Q: The target is a PIN domain nuclease from an Acidobacteriota bacterium: MFRLISRRIKLSLDTNVLVYVYDLSAGVKCSRAQELTSELWDLRKGVVSTQVLQELYIALRRRLKIPVSIADASGIVRDYFEWEVVINSRDSIIRAAELEARYKISFWDGLILQAAERAGADLMYSEDLSHGQIYGNVKVLNPFTDS

The starting antibody Fv, numbered sequentially along each chain: VH: QVQLPESGPRLVKPSETLSLTCSVSGESITKFLVEWTWIRQHPGKGLEWIGNINNLRVPYYSPSLKTRLTISIDTSKNQFYLRLNSATAADTAVYYCARKGHLEKRPRLIHLVMDVWGQGTTVTVSS VL: DIVMTQSPLSLPVTPGEPASISCRSSQSLLLSKSNILLDWYLQKPGQSPQLLIYLASNRASGVPDRFSGSGSGTYFTLKISRVEAEDVGVYYCMQSRHLPRTFGQGTKVEIK

The predicted pose of the binder on its target:
């Protein structure tokens, strides 16, 4: 249930949520991810980082049962350039390390979280991080808890 | 140009298995974001979705037919199949295969539609 | 299962006149506020069905602009601004929001 996505709230997505959009074998998680991303496209409030787009590309190329072609995977990634794309910088590395230390999460998860912080996103949807927990300035919700 | 000819026996005896083949030409059956679909139409009636199998080989079946139904793919032959066990007269229909695919050039919205249909094949289940 | 109810089931028309077909769903077909998972198909006499309208309002390739679709979460309309003889056949709405996928009963359009 996500009917409360505010027109004023930016929302970041973890990589696996985006991968579910294209994974037709994932059942209700695919449908749910398509619902979320469709809303974000409509509202123009989606945030991703270059890291998330790189991870999406690799997941499409290598993780699905039938690999997506380079042309199709590149086209998918290119479409997300219409979202707010956060480019990780030298300060991103340090902030990610701080989040790793403080919350006992991976450096890579910290890097996704700091990108959401830098974009001013209030929420991040993630399957793997703790539902309802605030990491720095970002509240994380699992969009699949009702499925 | 994608084409989807259906083939298989036109007459099936009750209790036997109804088996149909859809041959896909003009594109690979493993094409990204495609659901290979079976639809049927009983005499004088409307369209009924039977089920599909997606490009990742995951089938989905109509609940009313699920216990008797198998949809499968053979990628080497570029074909997908319908098997309906324990046929009865109620299975008499025109059977269509269809490609349910993505029309948008960019995958902003994933919506699959039946944009290519086979010509249909009539199957009669009778003694 | 989502029930799709079409009205009318039979629609005799005079060439050159407008025509309108409605489709109602038992549950909302919204994916999001601007994305409605309802499609229209036309089955001309002796032919396979063909895609006419997708996402409630978008014409498929090659479909004349006299066809238009509109709707809300549960009520949808297909309009033909000026009916031509080639438009005869059975029109079906279909929902893709929920499994199983379901069609309306069909609306048979005939020349008077």
């Amino acid at each position: 249930m996500f009917r409360l996505i505010s027109r004023r709230i930016k929302l970041s997505l973890d990589t696996n949520v985006l991968v579910y959009v294209y994974d037709l074998s994932a059942g209700v998680k695919c449908s749910r991810a398509q619902e979320l991303t469709s809303e974000l496209w409509d509202l123009r409030k989606g945030v991703v980082s270059t890291q998330v787009l790189q991870e999406l590309y690799i997941a499409l190329r290598r993780r699905l049962k039938i690999p997506v072609s380079i042309a199709d995977a590149s086209g998918i990634v290119r479409d997300y350039f219409e979202w707010e794309v956060v480019i990780n910088s030298r300060d991103s590395i340090i902030r990610a390390a701080e989040l790793e230390a403080r919350y006992k999460i991976s450096f890579w998860d910290g890097l996704i979280l700091q990108a959401a912080e830098r974009a001013g996103a209030d929420l991040m949807y993630s399957e793997d991080l703790s539902h309802g927990q605030i990491y720095g300035n970002v509240k994380v919700l699992n969009p699949f808890t009702d499925s | 140009q994608v084409q989807l000819p259906e083939s298989g026996p036109r007459l099936v005896k009750p209790s036997e298995t109804l088996s149909l083949t859809c041959s896909v030409s003009g594109e690979s059956i493993t094409k990204f974001l495609v659901e290979w679909t079976w639809i049927r139409q009983h005499p004088g009636k409307g369209l009924e979705w039977i089920g599909n199998i997606n490009n990742l080989r995951v089938p989905y079946y109509s609940p009313s037919l699920k216990t008797r139904l198998t949809i499968s793919i053979d990628t080497s032959k570029n074909q997908f199949y319908l098997r309906l066990n324990s046929a009865t007269a109620a299975d008499t229909a025109v059977y269509y295969c269809a490609r349910k695919g993505h029309l948008e050039k960019r995958p902003r919205l994933i919506h699959l539609v039946m944009d290519v249909w086979g010509q249909g094949t009539t199957v009669t289940v009778s003694s | 299962d989502i029930v799709m109810t079409q009205s009318p089931l039979s629609l005799p028309v005079t060439p050159g006149e407008p025509a309108s077909i409605s489709c109602r769903s038992s549950q909302s077909l919204l994916l999001s506020k601007s994305n409605i998972l309802l499609d229209w198909y036309l089955q001309k006499p002796g032919q396979s069905p063909q895609l006419l309208i997708y996402l409630a309002s978008n014409r498929a390739s090659g479909v004349p602009d006299r066809f238009s679709g509109s709707g809300s979460g549960t009520y949808f309309t297909l309009k033909i601004s000026r009916v031509e003889a080639e438009d005869v056949g059975v029109y079906y709405c279909m929902q893709s929001r929920h499994l199983p996928r379901t069609f309306g009963q069909g609306t048979k359009v005939e020349i008077k």

A: Every structure and outcome here is a computational prediction, with no laboratory measurement behind it.

Q: Heavy-chain Lys100, in CDR-H3, has no steady target contact. Is K100M likely to make the binder stickier?

A: No, likely far less sticky, and the mutant has no reliable predicted pose. Contacts don't explain this; the lysine may support the loop's shape.

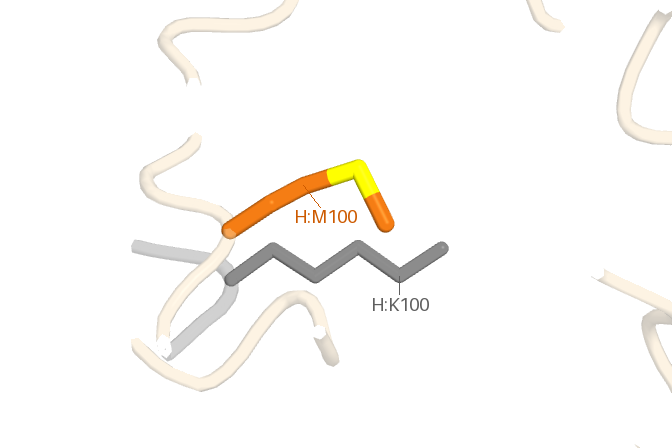
Heavy-chain K100M, with the old side chain gray and the new one orange; target residues, blue in close-ups, are too distant to appear. Each close-up shows one of several predicted models, with close polar atoms joined by dashes; a bond that most other predictions lack is treated as absent in the text.

Q: Light-chain Lys33, in CDR-L1, sits near the target's similarly charged Arg7. Claim: the K33R mutant binds better. Agree or disagree?

A: Agree, it is predicted to bind better and becomes the template. Arginine remains near Arg7, but forms a salt bridge with the target's Glu39, hydrogen-bonds to the Ile5 backbone and rests against Leu43. These additions probably offset the repulsion.

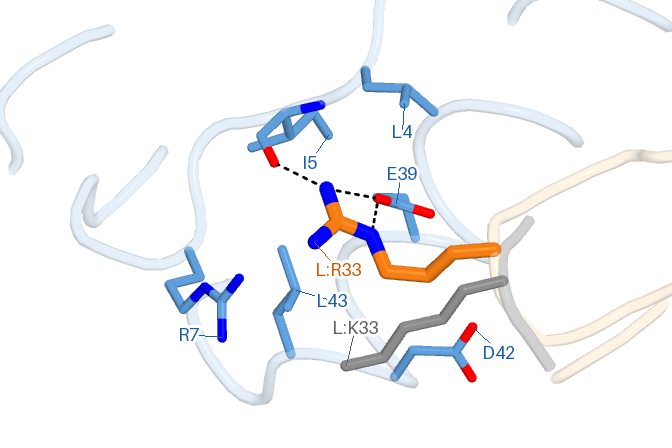
Light-chain K33R with the target's Ile5, Arg7, Glu39 and Leu43.

Q: Heavy-chain Arg57, in CDR-H2, only grazes the target's Lys65. Suppose R57G were present. Would this be a poorer binder?

A: Yes, a poorer one by prediction. Glycine makes no lasting contact, and neighbouring heavy-chain Leu56 loses the target's Asp23 and Leu24. Although heavy-chain Arg106 gains a salt bridge to the target's Glu82, a looser CDR-H2 may cost more.

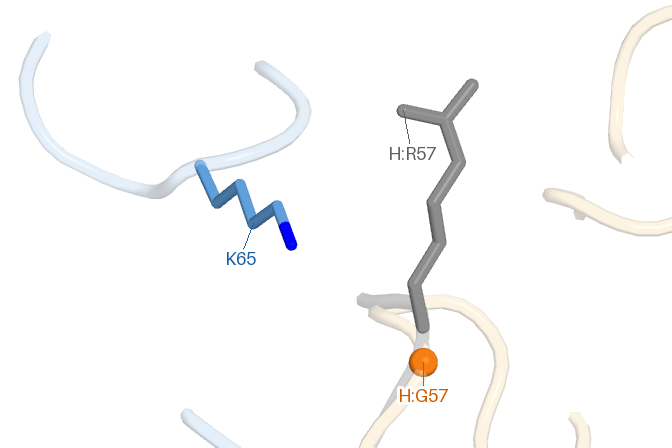
Heavy-chain R57G beside the target's Lys65.

Q: Light-chain Ser34 hydrogen-bonds to the target's Asp42. Is the S34T mutant going to bind worse?

A: No, about equally in the prediction, so serine stays. Threonine keeps that bond, and its added backbone hydrogen bond and packing with Asp42 bring no clear benefit.

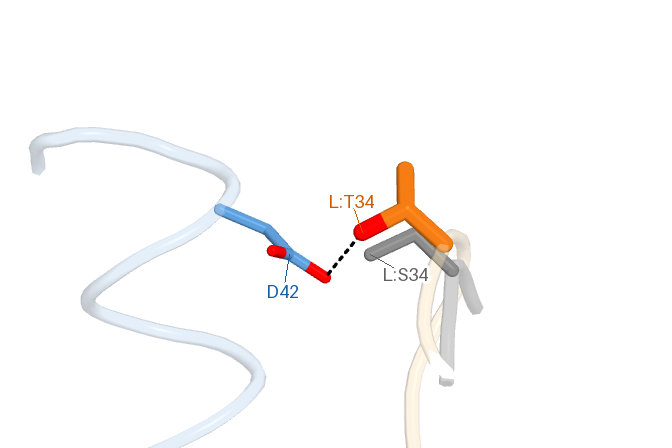
Light-chain S34T beside the target's Asp42.

Q: Heavy-chain Ile110, in CDR-H3, lies against the target's Tyr22 and Gln34. Judge the I110L mutant: does binding drop?

A: Yes, predicted binding drops. Leucine only skims the target's Val21 and Gln34, and the Tyr22 packing is gone. Both side chains are the same size, so the site probably prefers isoleucine's branching close to the backbone.

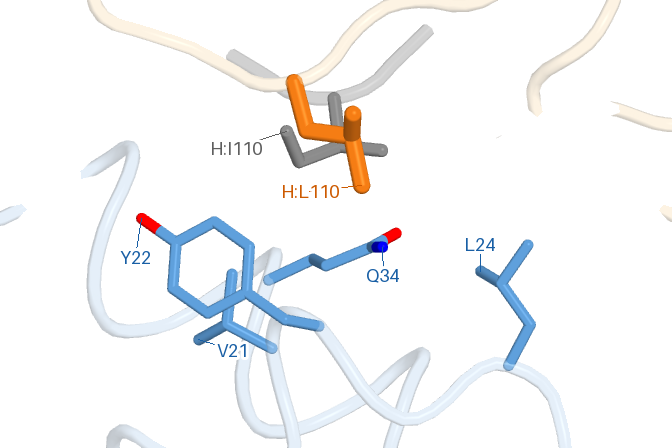
Heavy-chain I110L with the target's Val21, Tyr22 and Gln34.

Q: Light-chain Asn35 hydrogen-bonds to the target's Ser38. How would you characterise the impact of N35F on the bound state?

A: It is predicted to be destabilised. The ring leans on the target's Ser38 and Asp42 but cannot replace the hydrogen bond. Light-chain Ser32 also loses its bond to Ser38, and light-chain Arg33 its salt bridge, suggesting that the ring disturbs a polar network.

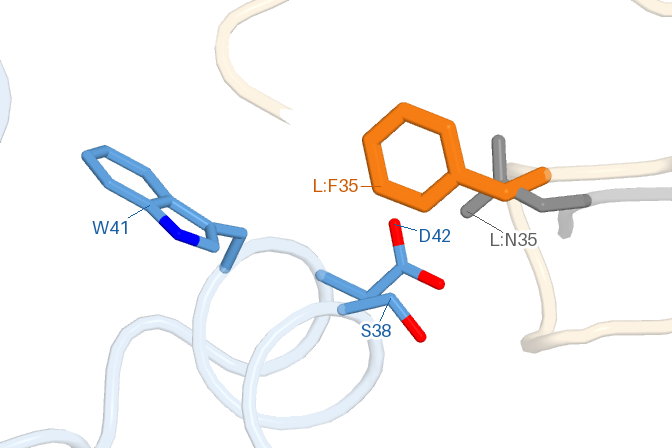
Light-chain N35F with the target's Ser38, Trp41 and Asp42.

Q: Heavy-chain Leu56 nestles against the target's Asp23, Leu24, Ser25, Lys65 and Ile66. Is L56Q likely to make the binder stickier?

A: Yes, likely far stickier, and this mutant becomes the template. Glutamine still touches Ser25 and Ile66, and it hydrogen-bonds to the backbone of Lys65 and Ile66. Satisfying those exposed backbone groups appears to be worth more than leucine's broader nonpolar contact.

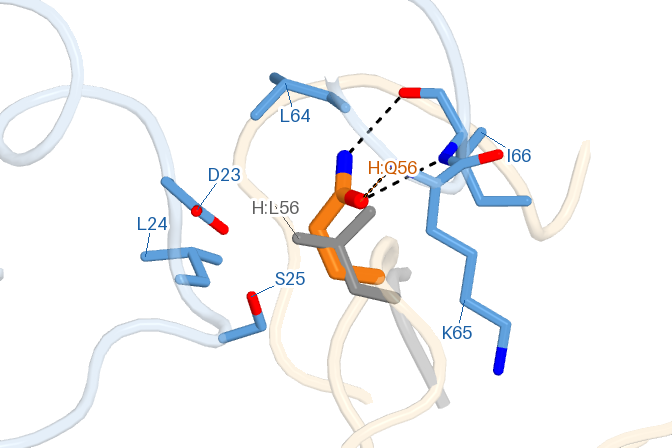
Heavy-chain L56Q with the target's Asp23, Leu24, Ser25, Lys65 and Ile66.

Q: Take that same heavy-chain Gln56, with its bonds to the target's backbone. Claim: Q56W improves on the template. Agree or disagree?

A: Disagree; it is predicted to bind far worse. Tryptophan covers the target's Ser25, Leu64, Lys65 and Ile66, but the hydrogen bonds vanish. As with leucine, surface coverage seems a poor substitute for them.

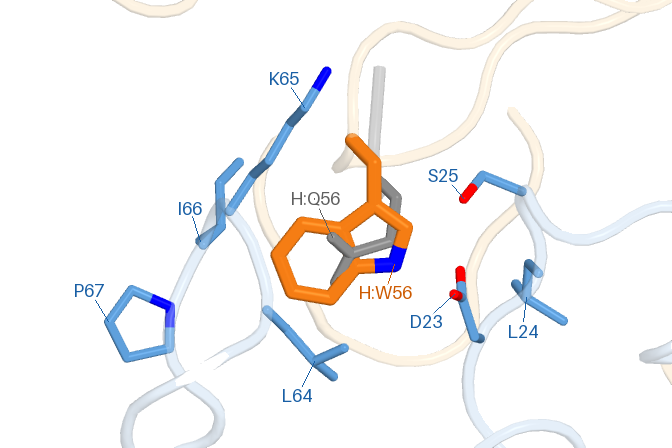
Heavy-chain Q56W with the target's Ser25, Leu64, Lys65 and Ile66.

Q: Light-chain Arg97, in CDR-L3, forms a salt bridge with the target's Glu35. With R97G, would this be a poorer binder?

A: Yes, a poorer one is expected. Glycine has no steady hold on the target, and the missing charge pair is the likely cause.

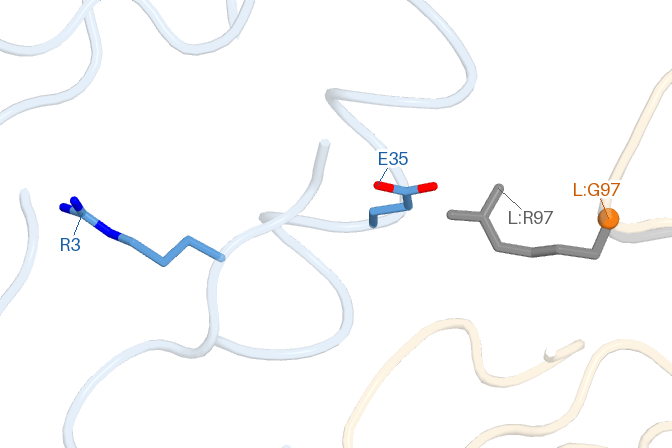
Light-chain R97G with the target's Arg3 and Glu35.

Q: Light-chain Leu31 rests on the target's helix at Gln34, Glu35 and Ser38. Is the L31N mutant going to bind worse?

A: Yes, worse by prediction. Asparagine keeps only Glu35, and adjacent light-chain Ser32 loses its hydrogen bonds to the target's Ser38 and Asp42. Leucine probably seats the loop so that its polar neighbour can bond.

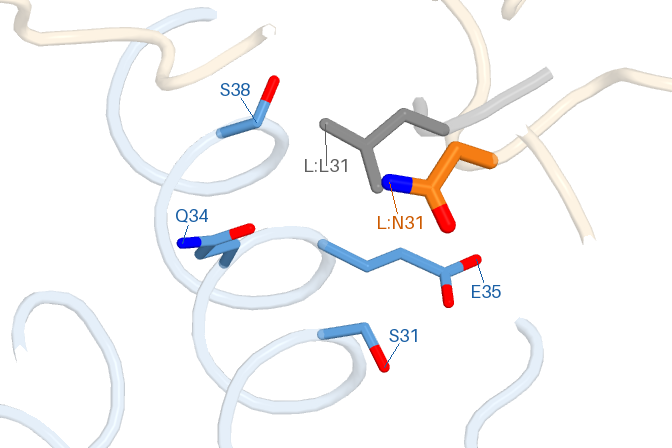
Light-chain L31N with the target's Gln34, Glu35 and Ser38.

Q: Heavy-chain Leu112, in CDR-H3, just brushes the target's Leu24. Judge the L112M mutant: does binding drop?

A: No, predicted binding holds steady, and leucine stays. Methionine's contact with Leu24 is equally faint, and the contacts gained and lost around CDR-L1 have little net effect.

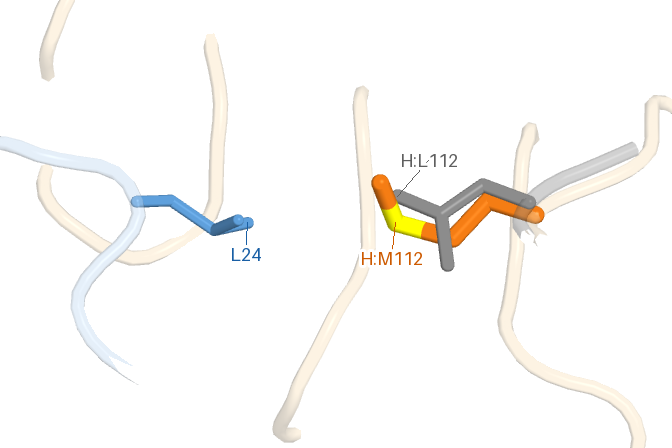
Heavy-chain L112M near the target's Leu24.

Q: Heavy-chain Pro107, in CDR-H3, sits against the target's Asp79. What does P107Y do to the bound state?

A: It is predicted to stabilise it, and the mutation joins the template. Tyrosine stretches along the target's helix over Asp72, Gly75 and Ile76, hydrogen-bonding to Asp72, while its backbone bonds to Asp79. Heavy-chain Arg106 now touches Asp79 too. Gly75, lacking a side chain, plausibly leaves room for the ring.

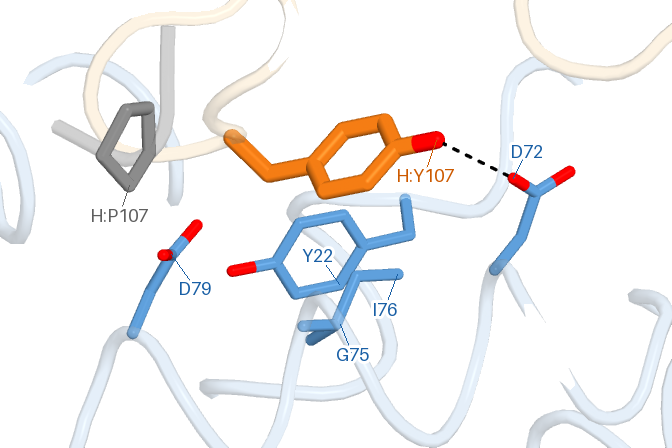
Heavy-chain P107Y with the target's Asp72, Gly75, Ile76 and Asp79.

Q: Heavy-chain Val34, in CDR-H1, hardly reaches the target's Leu24. Is V34T likely to make the binder stickier?

A: No, likely unchanged, so valine stays. Threonine has a similar shape and the same marginal contact, which probably leaves its hydroxyl little to offer.

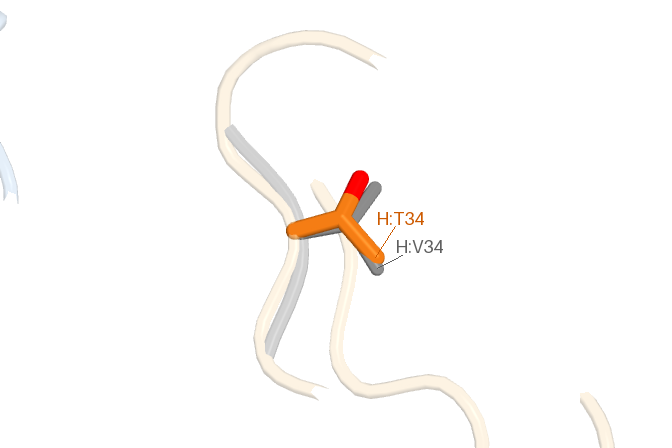
Heavy-chain V34T, with no target residue near enough to be drawn.

Q: Heavy-chain Phe32, in CDR-H1, fits against the target's Tyr22, Val68, Asp72 and Ile76. Claim: F32A makes a better binder. Agree or disagree?

A: Disagree; the modelled binding is worse. Alanine reaches only Val68, and heavy-chain Leu33 slips off the target's Leu24. This largely hydrophobic patch seems to need a large side chain to fill it.

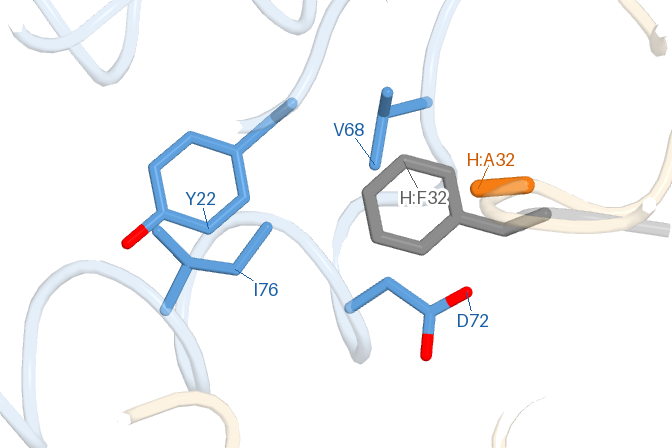
Heavy-chain F32A with the target's Tyr22, Val68, Asp72 and Ile76.

Q: Light-chain Arg33 pairs with the target's Glu39 and contacts Ile5, Asp42 and Leu43, with Arg7 close by. Would R33E make a poorer binder?

A: No, it is predicted to be about as good, and arginine stays. Glutamate gives up most of those contacts but forms a salt bridge with Arg7 and a backbone hydrogen bond to Asp42. With both charges nearby, either arginine or glutamate can apparently find a partner, whereas the original lysine formed no salt bridge.

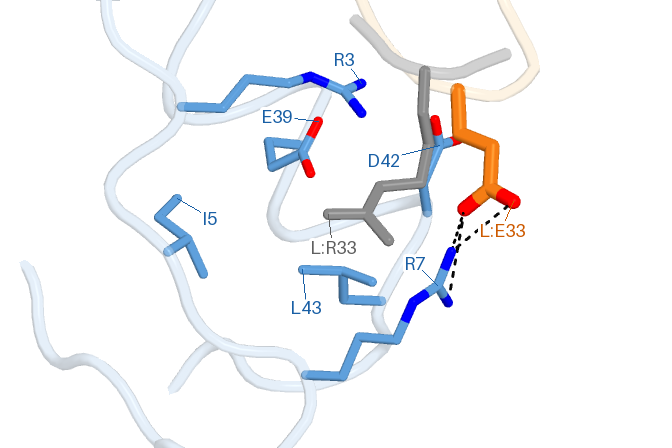
Light-chain R33E with the target's Ile5, Arg7, Glu39, Asp42 and Leu43.

Q: Light-chain Ser34 bonds to the target's Asp42 through both side chain and backbone. Is the S34N mutant going to bind worse?

A: No, about equally by prediction, so the template is unchanged. Asparagine touches Asp42 without those hydrogen bonds. Together with the threonine result, this suggests a position tolerant of small polar residues.

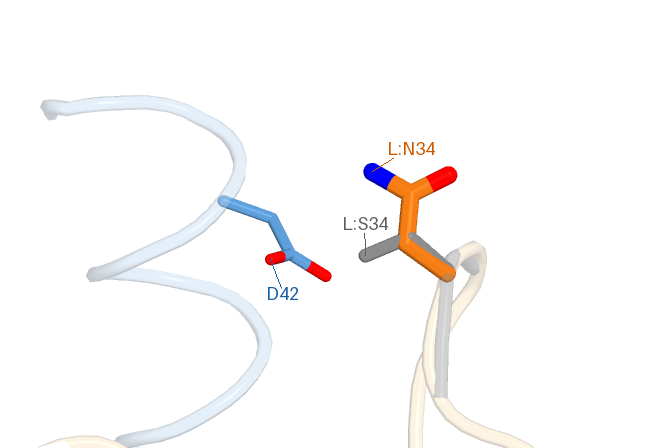
Light-chain S34N beside the target's Asp42.

Q: Which design comes out best overall?

A: The one carrying light-chain K33R and heavy-chain L56Q+P107Y. It has a confidently modelled interface and is predicted to bind far better than the starting antibody.

Its sequence: VH: QVQLPESGPRLVKPSETLSLTCSVSGESITKFLVEWTWIRQHPGKGLEWIGNINNQRVPYYSPSLKTRLTISIDTSKNQFYLRLNSATAADTAVYYCARKGHLEKRYRLIHLVMDVWGQGTTVTVSS VL: DIVMTQSPLSLPVTPGEPASISCRSSQSLLLSRSNILLDWYLQKPGQSPQLLIYLASNRASGVPDRFSGSGSGTYFTLKISRVEAEDVGVYYCMQSRHLPRTFGQGTKVEIK

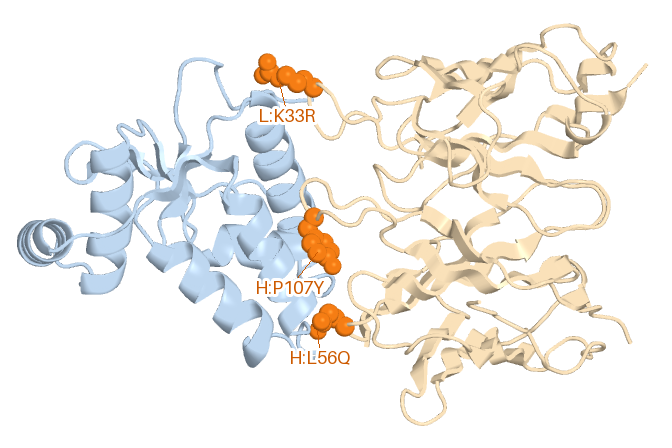
The final complex, with the target pale blue, the binder pale orange and the side chains that differ from the start as orange spheres.

Q: What does this target want from a binder?

A: On the heavy chain, the predictions favor glutamine at 56 to bond with the target's Lys65 and Ile66 backbone, and tyrosine at 107 to cover the helix and reach Asp72. They also favor well-fitted hydrophobic side chains, Phe32 and Ile110, around the target's Tyr22.

On the light chain, they favor Leu31 against the target's helix, polar Asn35 beside the target's Ser38, and Arg97 opposite its Glu35. Position 33 does best with a side chain that finds a charged partner, whether arginine or glutamate. Light-chain 34 and heavy-chain 34 and 112 tolerate the conservative swaps tried.

The predictions argue against replacing hydrogen bonds with aromatic bulk at heavy-chain 56 or light-chain 35, and against shrinking or reshaping the hydrophobic anchors. They also favor keeping heavy-chain Arg57 and especially Lys100, which appear to matter despite making little or no target contact.